The target was SLV.32 from Streptomyces, possibly a single domain of the protein: MWLPAPEMRGRLRRAAGFTQAQVAQALGVGRVQVARWETGYADPSGVRRTAYSRLLRELMRQHPEASPTAATT

The starting binder was a nanobody (VHH): QVQLVESGGGLVQPGGSLRLSCAASGFNMILMTLNWVRQPPGKGLEWVSDIRELLGIKTYVDSVEGRFTIIRDNDKKMVYLQMTSLKTEDTAVYYCAKDLGSRSSASLDHEGQGTQVTVSS

Co-folded model of the target and the binder:
């Protein structure tokens, strides 16, 4: 499952108004693990990667303003 | 604000089927554990089922396992409880409840008025 870059992960979470603890609880991991994913110190694997990818893809759909794809004026 | 509105209840005979609906608004469902709980006549709240969307996990109380199915539609912001092989002991007011990953059903507050299910001959 594809994941956005670590910096995008935190941006999407903040855009949605979620805390790291809320994301962690929904994914069945500790808050520190979410922090490590958002800083690039770790990447999820297995079922956690699938769940995280599903979350981040939905957040990208809900919050296109957090994407680095900018419209040129 | 957060709202959960239940519907779809009614009177059915034993062995019958019914589908309850829960319309959710005012929150982002993607992180939520969504629950069905029920209150039988003269009894307290009883947890029935939950769904953890991101993990793809559905769980049920033993007495309804194999008969009830929880279904979630994030695009429509709906949660359903498909009930089959209904029994008189399934008679209750059914409520939809949300939880941000907490497993403590004793601290869950139902947020809607519920929908009455009556299973009677």
């Amino acid at each position: 499952m594809w994941l956005p870059a670590p910096e995008m992960r935190g941006r999407l979470r903040r855009a949605a108004g979620f805390t790291q603890a809320q994301v962690a609880q929904a994914l069945g991991v500790g808050r520190v693990q979410v922090a490590r994913w958002e800083t690039g110190y770790a990447d999820p694997s297995g079922v956690r990667r699938t769940a995280y990818s599903r979350l981040l893809r939905e957040l990208m759909r809900q919050h296109p303003e957090a994407s680095p794809t900018a419209a040129t004026t | 604000q957060v709202q959960l509105v239940e519907s779809g209840g009614g009177l059915v005979q034993p062995g019958g089927s019914l589908r309850l609906s829960c319309a959710a608004s005012g929150f982002n469902m993607i992180l939520m554990t969504l629950n069905w709980v029920r209150q039988p006549p003269g009894k307290g709240l009883e947890w029935v089922s939950d769904i953890r969307e991101l993990l793809g996990i559905k769980t049920y109380v033993d007495s309804v396992e194999g008969r009830f199915t929880i279904i979630r539609d994030n695009d429509k912001k709906m949660v359903y409880l498909q009930m089959t092989s209904l029994k008189t002991e399934d008679t209750a007011v059914y409520y939809c409840a949300k939880d941000l990953g907490s497993r403590s059903s004793a601290s869950l507050d139902h947020e809607g008025q519920g929908t009455q299910v009556t299973v009677s001959s």

The site was largely helical, with the target's Phe18 contributed by a loop. Residues are numbered sequentially along each chain, not by an antibody scheme. At the start, binder Ile30 and Leu31 lay against a patch that included target Phe18 and Leu55, while binder Leu54 and Leu55 met target Leu27. Hydrogen bonds reached the target's Gln25, Arg54 and Gln62.

All structures and outcomes described here were computed, and binding was never measured. Each mutant was made from the best design so far, the baseline, and replaced it only by coming out ahead.

## Mutant 1: position 30

The first substitution was Ile30 to Tyr, at a binder residue that rested against target Phe18, Leu55 and Glu58. Predicted affinity decreased. The mutant could not be placed on the target with confidence, perhaps because the ring was too bulky for the space isoleucine filled.

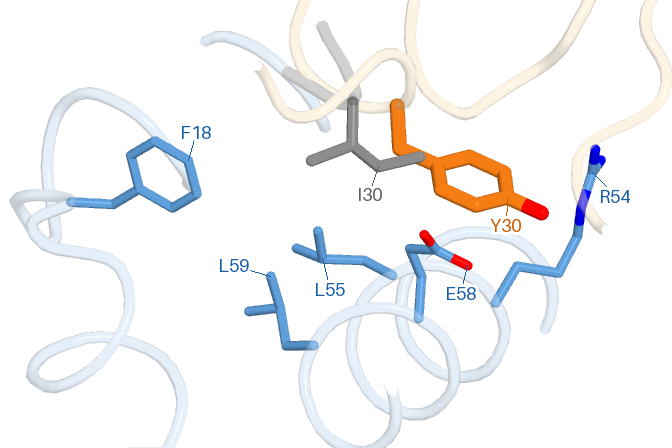
Ile30 to Tyr near target Phe18, Leu55 and Glu58, with the old side chain in gray, the new one in orange and target residues in blue. Dashes in these pictures mark polar contacts in a single prediction; some don't hold up in repeat predictions, and the text doesn't count them.

## Mutant 2: positions 31 and 100

Leu31 to Arg was combined with Leu100 to Pro. Leu31 sat among target Phe18, Gln22, Val23, Ala26 and Leu55, whereas Leu100 only grazed target Gln25. The pair came out behind in the prediction, with no reliable binding geometry. A charge in a mostly nonpolar patch or a proline constraining the loop could have been responsible.

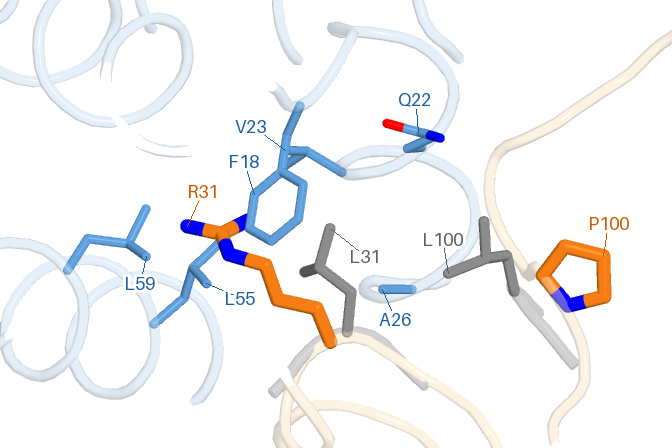
Leu31 to Arg and Leu100 to Pro, overlaid on the baseline pose, with target Phe18, Val23 and Leu55.

## Mutant 3: positions 34 and 53

This mutant carried Leu34 to Met and Glu53 to Trp. Leu34 had no consistent contact with the target, and Glu53 made a backbone hydrogen bond to target Arg54. Predicted affinity increased, and both substitutions entered the baseline.

Trp53 kept the hydrogen bond and also lay against target Arg54, although binder Leu54 lost its contact with target Leu27. Met34 found no steady partner. Aromatic rings pair well with arginine, making tryptophan the likelier contributor, but this mutant did not separate the two.

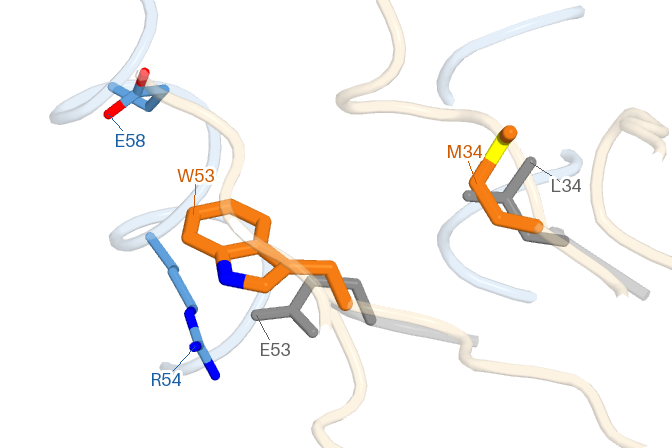
Glu53 to Trp and Leu34 to Met, with target Arg54 and Glu58.

## Mutant 4: positions 53 and 102

Trp53 to Glu replaced the ring lying on target Arg54, and Ser102 to Gly altered a residue with no regular target contact. The mutant fell behind in the prediction. Its placement was uncertain, plausibly through loss of the ring, though a more flexible loop may have contributed.

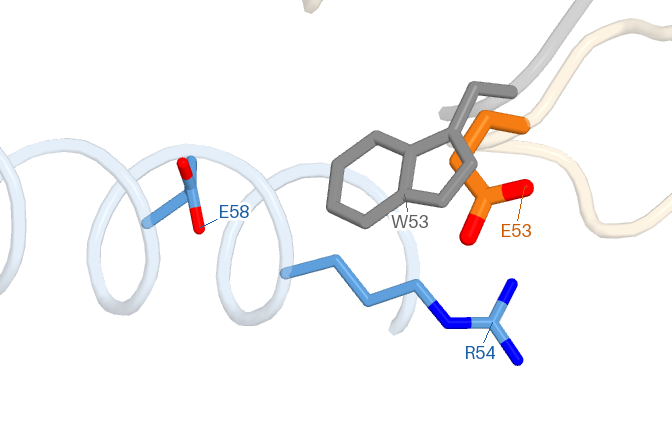
Trp53 to Glu beside target Arg54 and Glu58.

## Mutant 5: position 53

Trp53 to Gln changed the same partner of target Arg54, this time alone. Predicted affinity decreased sharply, and no dependable complex emerged. Because glutamine is neutral, the result pointed to the value of tryptophan's broad surface, beyond the mere absence of a negative charge.

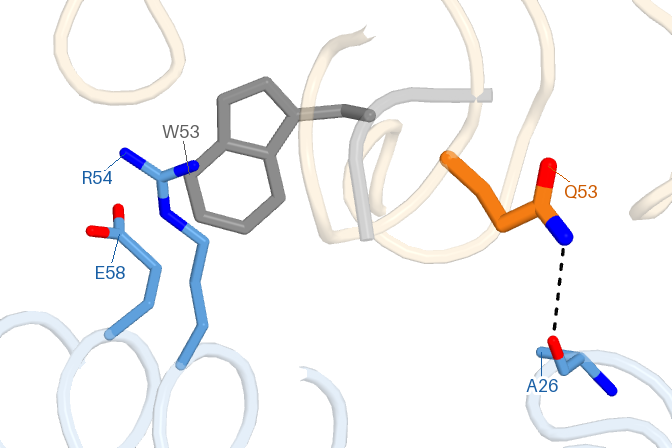
Trp53 to Gln with target Ala26, Arg54 and Glu58.

## Mutant 6: position 31

Leu31 to His altered the side chain surrounded by target Phe18, Gln22, Val23, Ala26 and Leu55. It came out far behind in the prediction and had no well-defined position on the target. A flat, polar ring probably matched this patch less well than leucine's branched hydrocarbon.

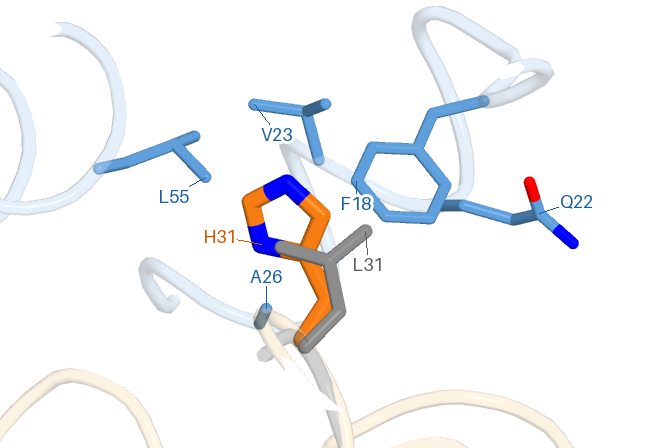
Leu31 to His, overlaid on the baseline pose, among target Phe18, Gln22, Val23, Ala26 and Leu55.

## Mutant 7: position 54

The substitution Leu54 to Trp enlarged a binder residue in contact with target Leu55. A decrease in predicted affinity followed. The binding mode was left unresolved, but since both side chains are hydrophobic, size or shape was the likely difficulty.

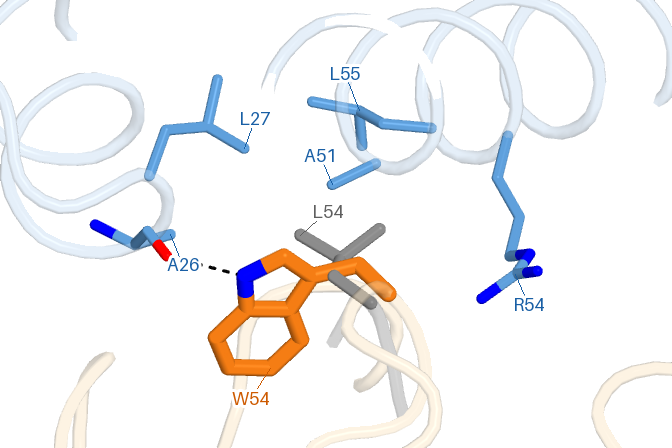
Leu54 to Trp near target Leu27, Ala51 and Leu55.

## Mutant 8: positions 53 and 54

Trp53 to Tyr and Leu54 to Val changed neighbours that touched target Arg54 and Leu55, respectively. The prediction put this mutant behind the baseline, without a trustworthy pose. Both new side chains were smaller, and either may have fallen short of its partner despite similar chemistry.

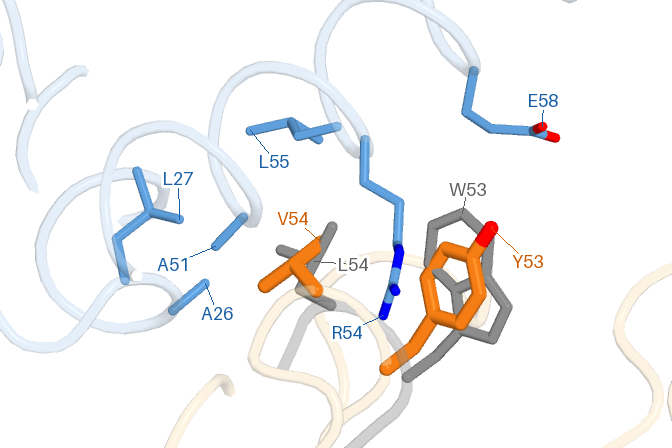
Trp53 to Tyr and Leu54 to Val, with target Arg54, Leu55 and Glu58.

## Mutant 9: positions 55 and 56

In the binder, Leu55 to Tyr was paired with Gly56 to Glu. The leucine by now only brushed target Ala26 and Ala51, and the glycine scarcely reached target Arg54. The mutant came out ahead in the prediction and became the baseline.

Tyr55 lay against target Leu27, Val47 and Ala51 and hydrogen-bonded to the backbone of that leucine. Glu56 settled against target Arg54 in a salt bridge. Target Ala26 also gained a hydrogen bond from binder Arg52 to its backbone, and a contact with binder Leu54. Fuller nonpolar coverage and charge pairing may both have helped, in unknown proportions.

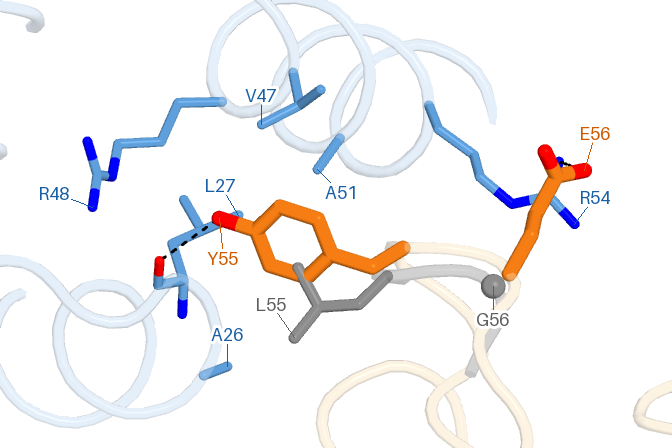
Leu55 to Tyr and Gly56 to Glu, with target Leu27, Val47, Ala51 and Arg54.

## Mutant 10: position 53

Trp53 to Asp replaced a ring that now touched both Arg54 and Glu58 of the target. The decrease in predicted affinity was large, and the complex was poorly defined. Aspartate presumably could not cover the same surface, and target Glu58 may have repelled it.

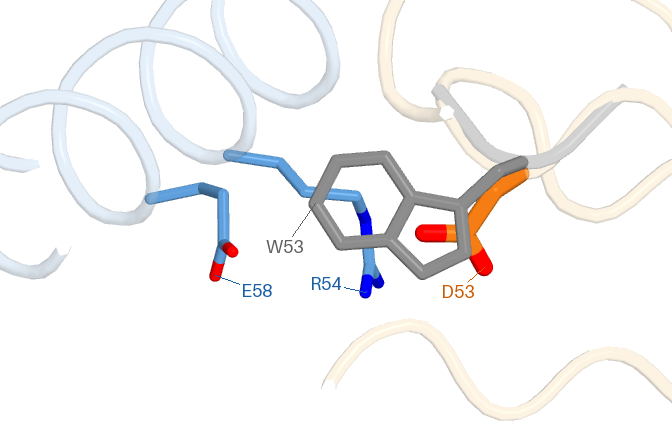
Trp53 to Asp beside target Arg54 and Glu58.

## Mutant 11: positions 28 and 101

Asn28 to Asp came with Gly101 to Ala. Asn28 contacted target Phe18 and hydrogen-bonded to target Gln62, while Gly101 skimmed target Gln25 and Ala26. Together they came out far behind in the prediction, with no convincing placement. Aspartate's side chain lacks the amide hydrogen-bond donor and alanine restricts the backbone, so either could have mattered.

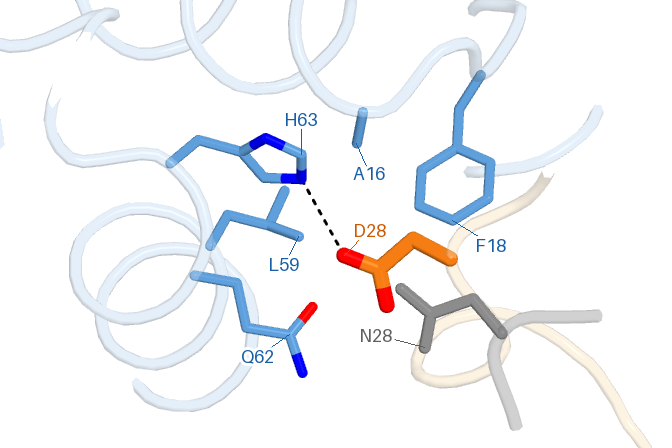
Asn28 to Asp near target Phe18 and Gln62.

## Mutant 12: position 100

Leu100 to Asn affected a residue that lay against target Gln22 and Gln25 and made a backbone hydrogen bond to the latter. Predicted affinity was essentially unchanged, and the baseline kept leucine. Asn100 preserved the hydrogen bond but not the packing, which suggested that the packing added little.

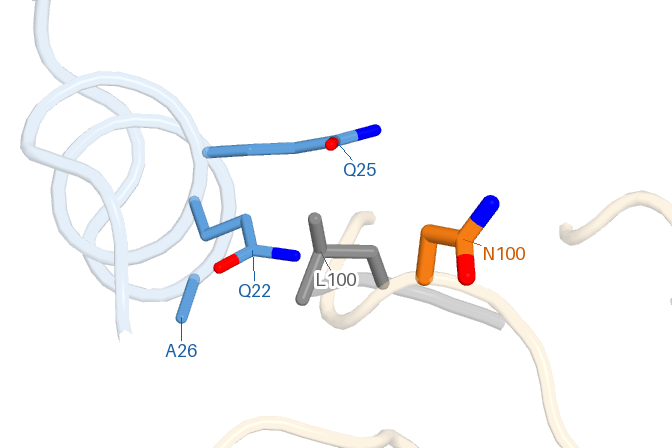
Leu100 to Asn with target Gln22, Gln25 and Ala26.

## Mutant 13: positions 30 and 55

Ile30 to Thr was joined by Tyr55 to Leu. Ile30 touched target Phe18, Leu55, Glu58 and Leu59, and Tyr55 covered target Leu27, Val47 and Ala51 while bonding to the target backbone. Predicted affinity decreased steeply. No pose was reliable, possibly because threonine offered less nonpolar surface, leucine lacked tyrosine's ring and hydroxyl, or both.

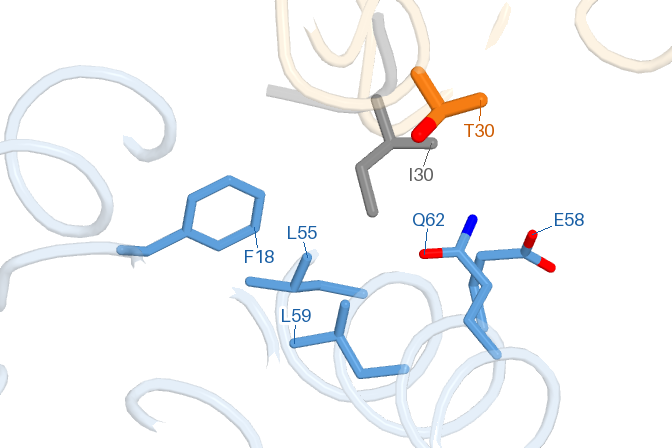
Ile30 to Thr, overlaid on the baseline pose, with target Phe18, Leu55, Glu58 and Leu59.

## Mutant 14: positions 53 and 101

Trp53 to Glu recurred, now with Gly101 to Ser. The tryptophan rested on target Arg54 and Glu58, and the glycine lightly touched target Gln25 and Ala26. This combination came out behind in the prediction.

Glu53 made only marginal contact with target Arg54, as did Ser101 with target Gln25. Packing was also lost between binder Ile30 and target Leu59, and between binder Leu100 and target Gln25. Removal of the ring was a plausible cause, although the serine was not tested alone.

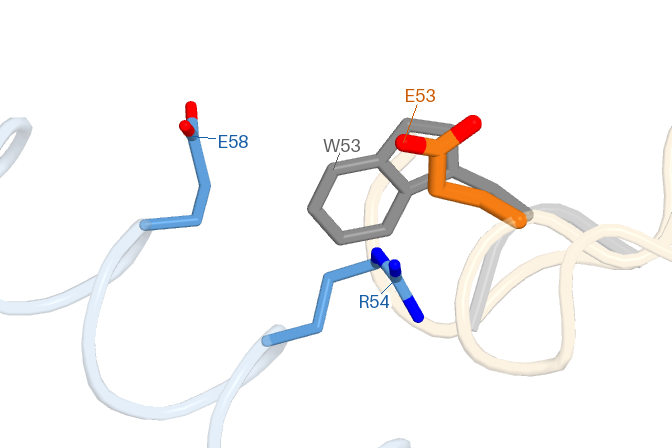
Trp53 to Glu with target Arg54 and Glu58.

## Mutant 15: position 31

Leu31 to Phe changed a residue touching target Phe18, Gln22, Ala26 and Leu55. The prediction left it far behind the baseline, with its docking uncertain. Taken with the arginine and histidine mutants, this suggested that the patch needed leucine's shape as well as its hydrophobicity.

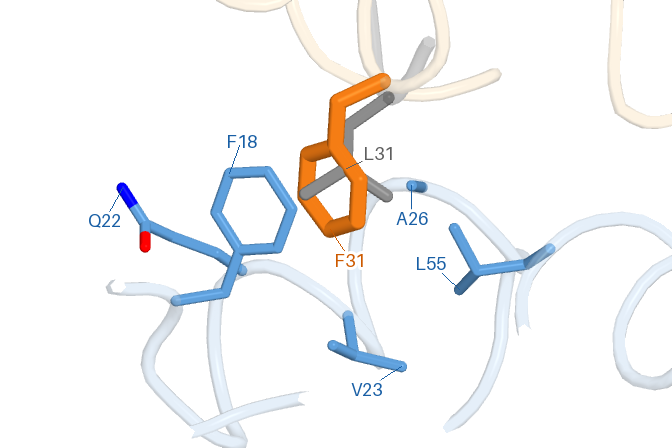
Leu31 to Phe among target Phe18, Gln22, Val23, Ala26 and Leu55.

## Mutant 16: position 32

Met32 to Tyr replaced a binder residue with no persistent target contact. Predicted affinity increased greatly, and the substitution joined the baseline.

Tyr32 only just reached target Gln22, while binder Ile30 lost its contact with target Phe18 and binder Leu54 lost its contact with target Ala26. These changes did not explain the gain. The ring may have steadied the binding loop, but that remained conjecture.

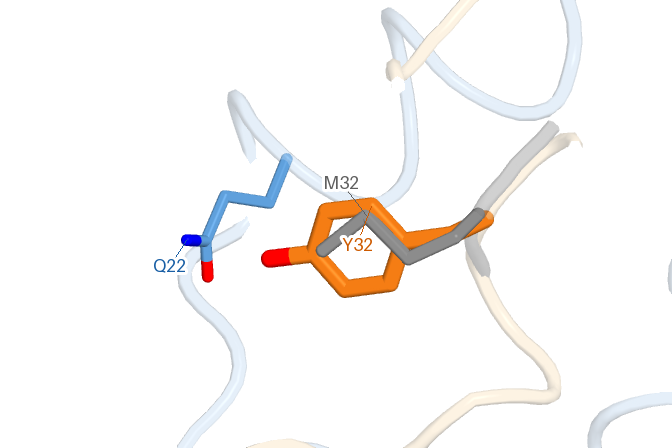
Met32 to Tyr beside target Gln22.

## Mutant 17: positions 53 and 55

Trp53 to Asn accompanied Tyr55 to Trp. Trp53 lay on target Arg54 and Glu58, and Tyr55 on target Leu27, Val47 and Ala51, each also making a hydrogen bond. The mutant came out far behind in the prediction.

Asn53 hydrogen-bonded to target Glu58 but lost the packing and the bond to target Arg54. Trp55 retained the nonpolar contacts without the bond to the backbone of target Leu27. Losses at either position could have outweighed the new bond.

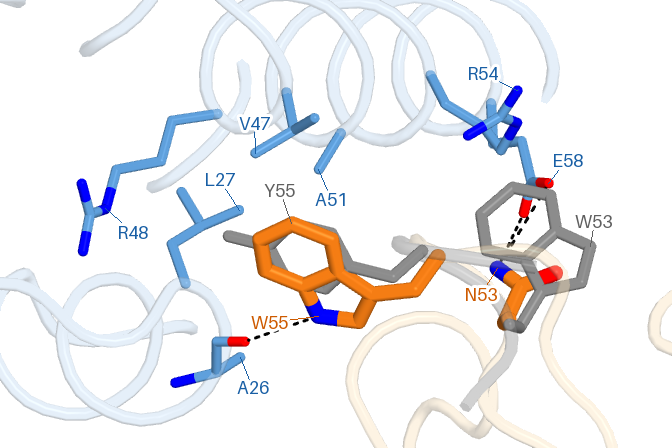
Trp53 to Asn and Tyr55 to Trp, with target Leu27, Val47, Ala51, Arg54 and Glu58.

## Mutant 18: positions 28 and 56

Asn28 to Glu and Glu56 to Tyr were made together. Asn28 engaged target Phe18 and Gln62, and Glu56 formed the salt bridge with target Arg54. Predicted affinity decreased greatly, and no credible arrangement was found. Loss of the amide, the charge pair or both may have been the cause.

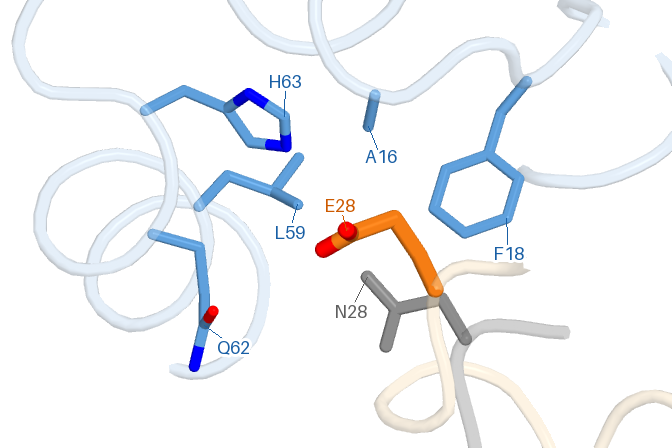
Asn28 to Glu near target Phe18 and Gln62.

## Mutant 19: positions 30 and 54

Ile30 to Asp was combined with Leu54 to Val. Both original residues touched target Leu55, and Ile30 also met target Glu58 and Leu59. In the prediction the pair fell far behind, lacking a secure pose. A carboxylate between leucines and near a glutamate was probably unfavorable, though the shorter valine may have added to the loss.

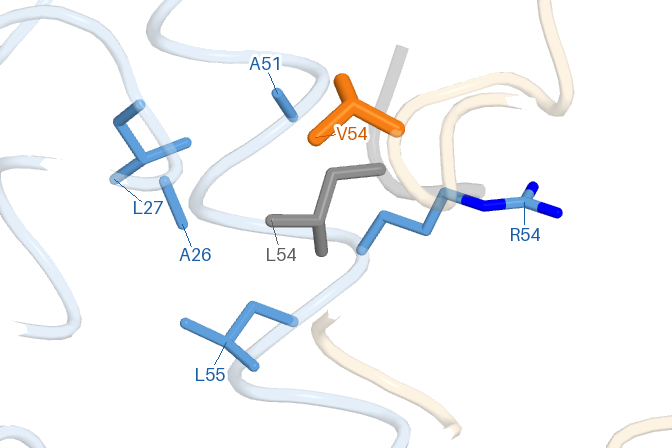
Leu54 to Val near target Leu27, Ala51 and Leu55.

## What the target wanted from a binder

The best design was mutant 16: QVQLVESGGGLVQPGGSLRLSCAASGFNMILYTMNWVRQPPGKGLEWVSDIRWLYEIKTYVDSVEGRFTIIRDNDKKMVYLQMTSLKTEDTAVYYCAKDLGSRSSASLDHEGQGTQVTVSS

It carried Met32 to Tyr, Leu34 to Met, Glu53 to Trp, Leu55 to Tyr and Gly56 to Glu, and came out far ahead of the start in the prediction. In its confidently modelled interface, binder Asp75 also formed a salt bridge with target Arg61 while lying near the like charge of target Glu58.

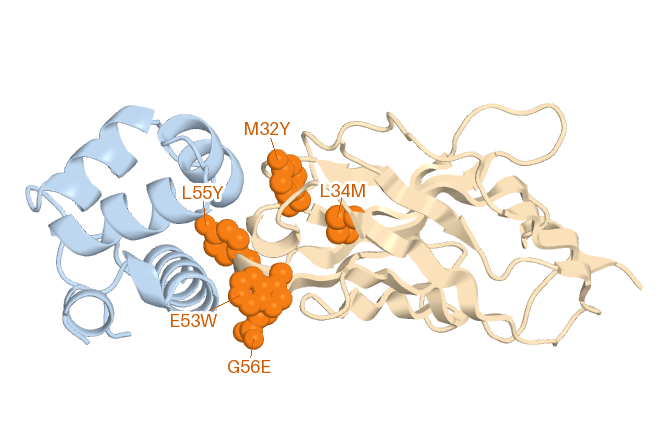
The final complex, with the target in pale blue, the binder in pale orange and side chains that differ from the start as orange spheres.

The predictions favored branched aliphatic side chains on the patch around target Phe18 and Leu55, supplied by binder Ile30, Leu31 and Leu54. They also favored the broad ring of Trp53 against target Arg54 and Glu58. The preferred designs had Tyr55 offering both a ring and a hydrogen bond at target Leu27, acidic Glu56 pairing with target Arg54, and neutral Asn28 bonding to target Gln62, although these positions were only varied in combination. Tyrosine was strongly preferred to methionine at binder position 32 despite minimal contact, whereas position 100 accepted leucine or asparagine.

The predictions argued against aromatic rings at binder positions 30, 31 and 54, and against smaller polar or acidic replacements for Trp53. With less certainty, since the evidence came from double mutants, they also disfavored acids at position 28, polar or charged residues at 30, arginine at 31 and valine at 54.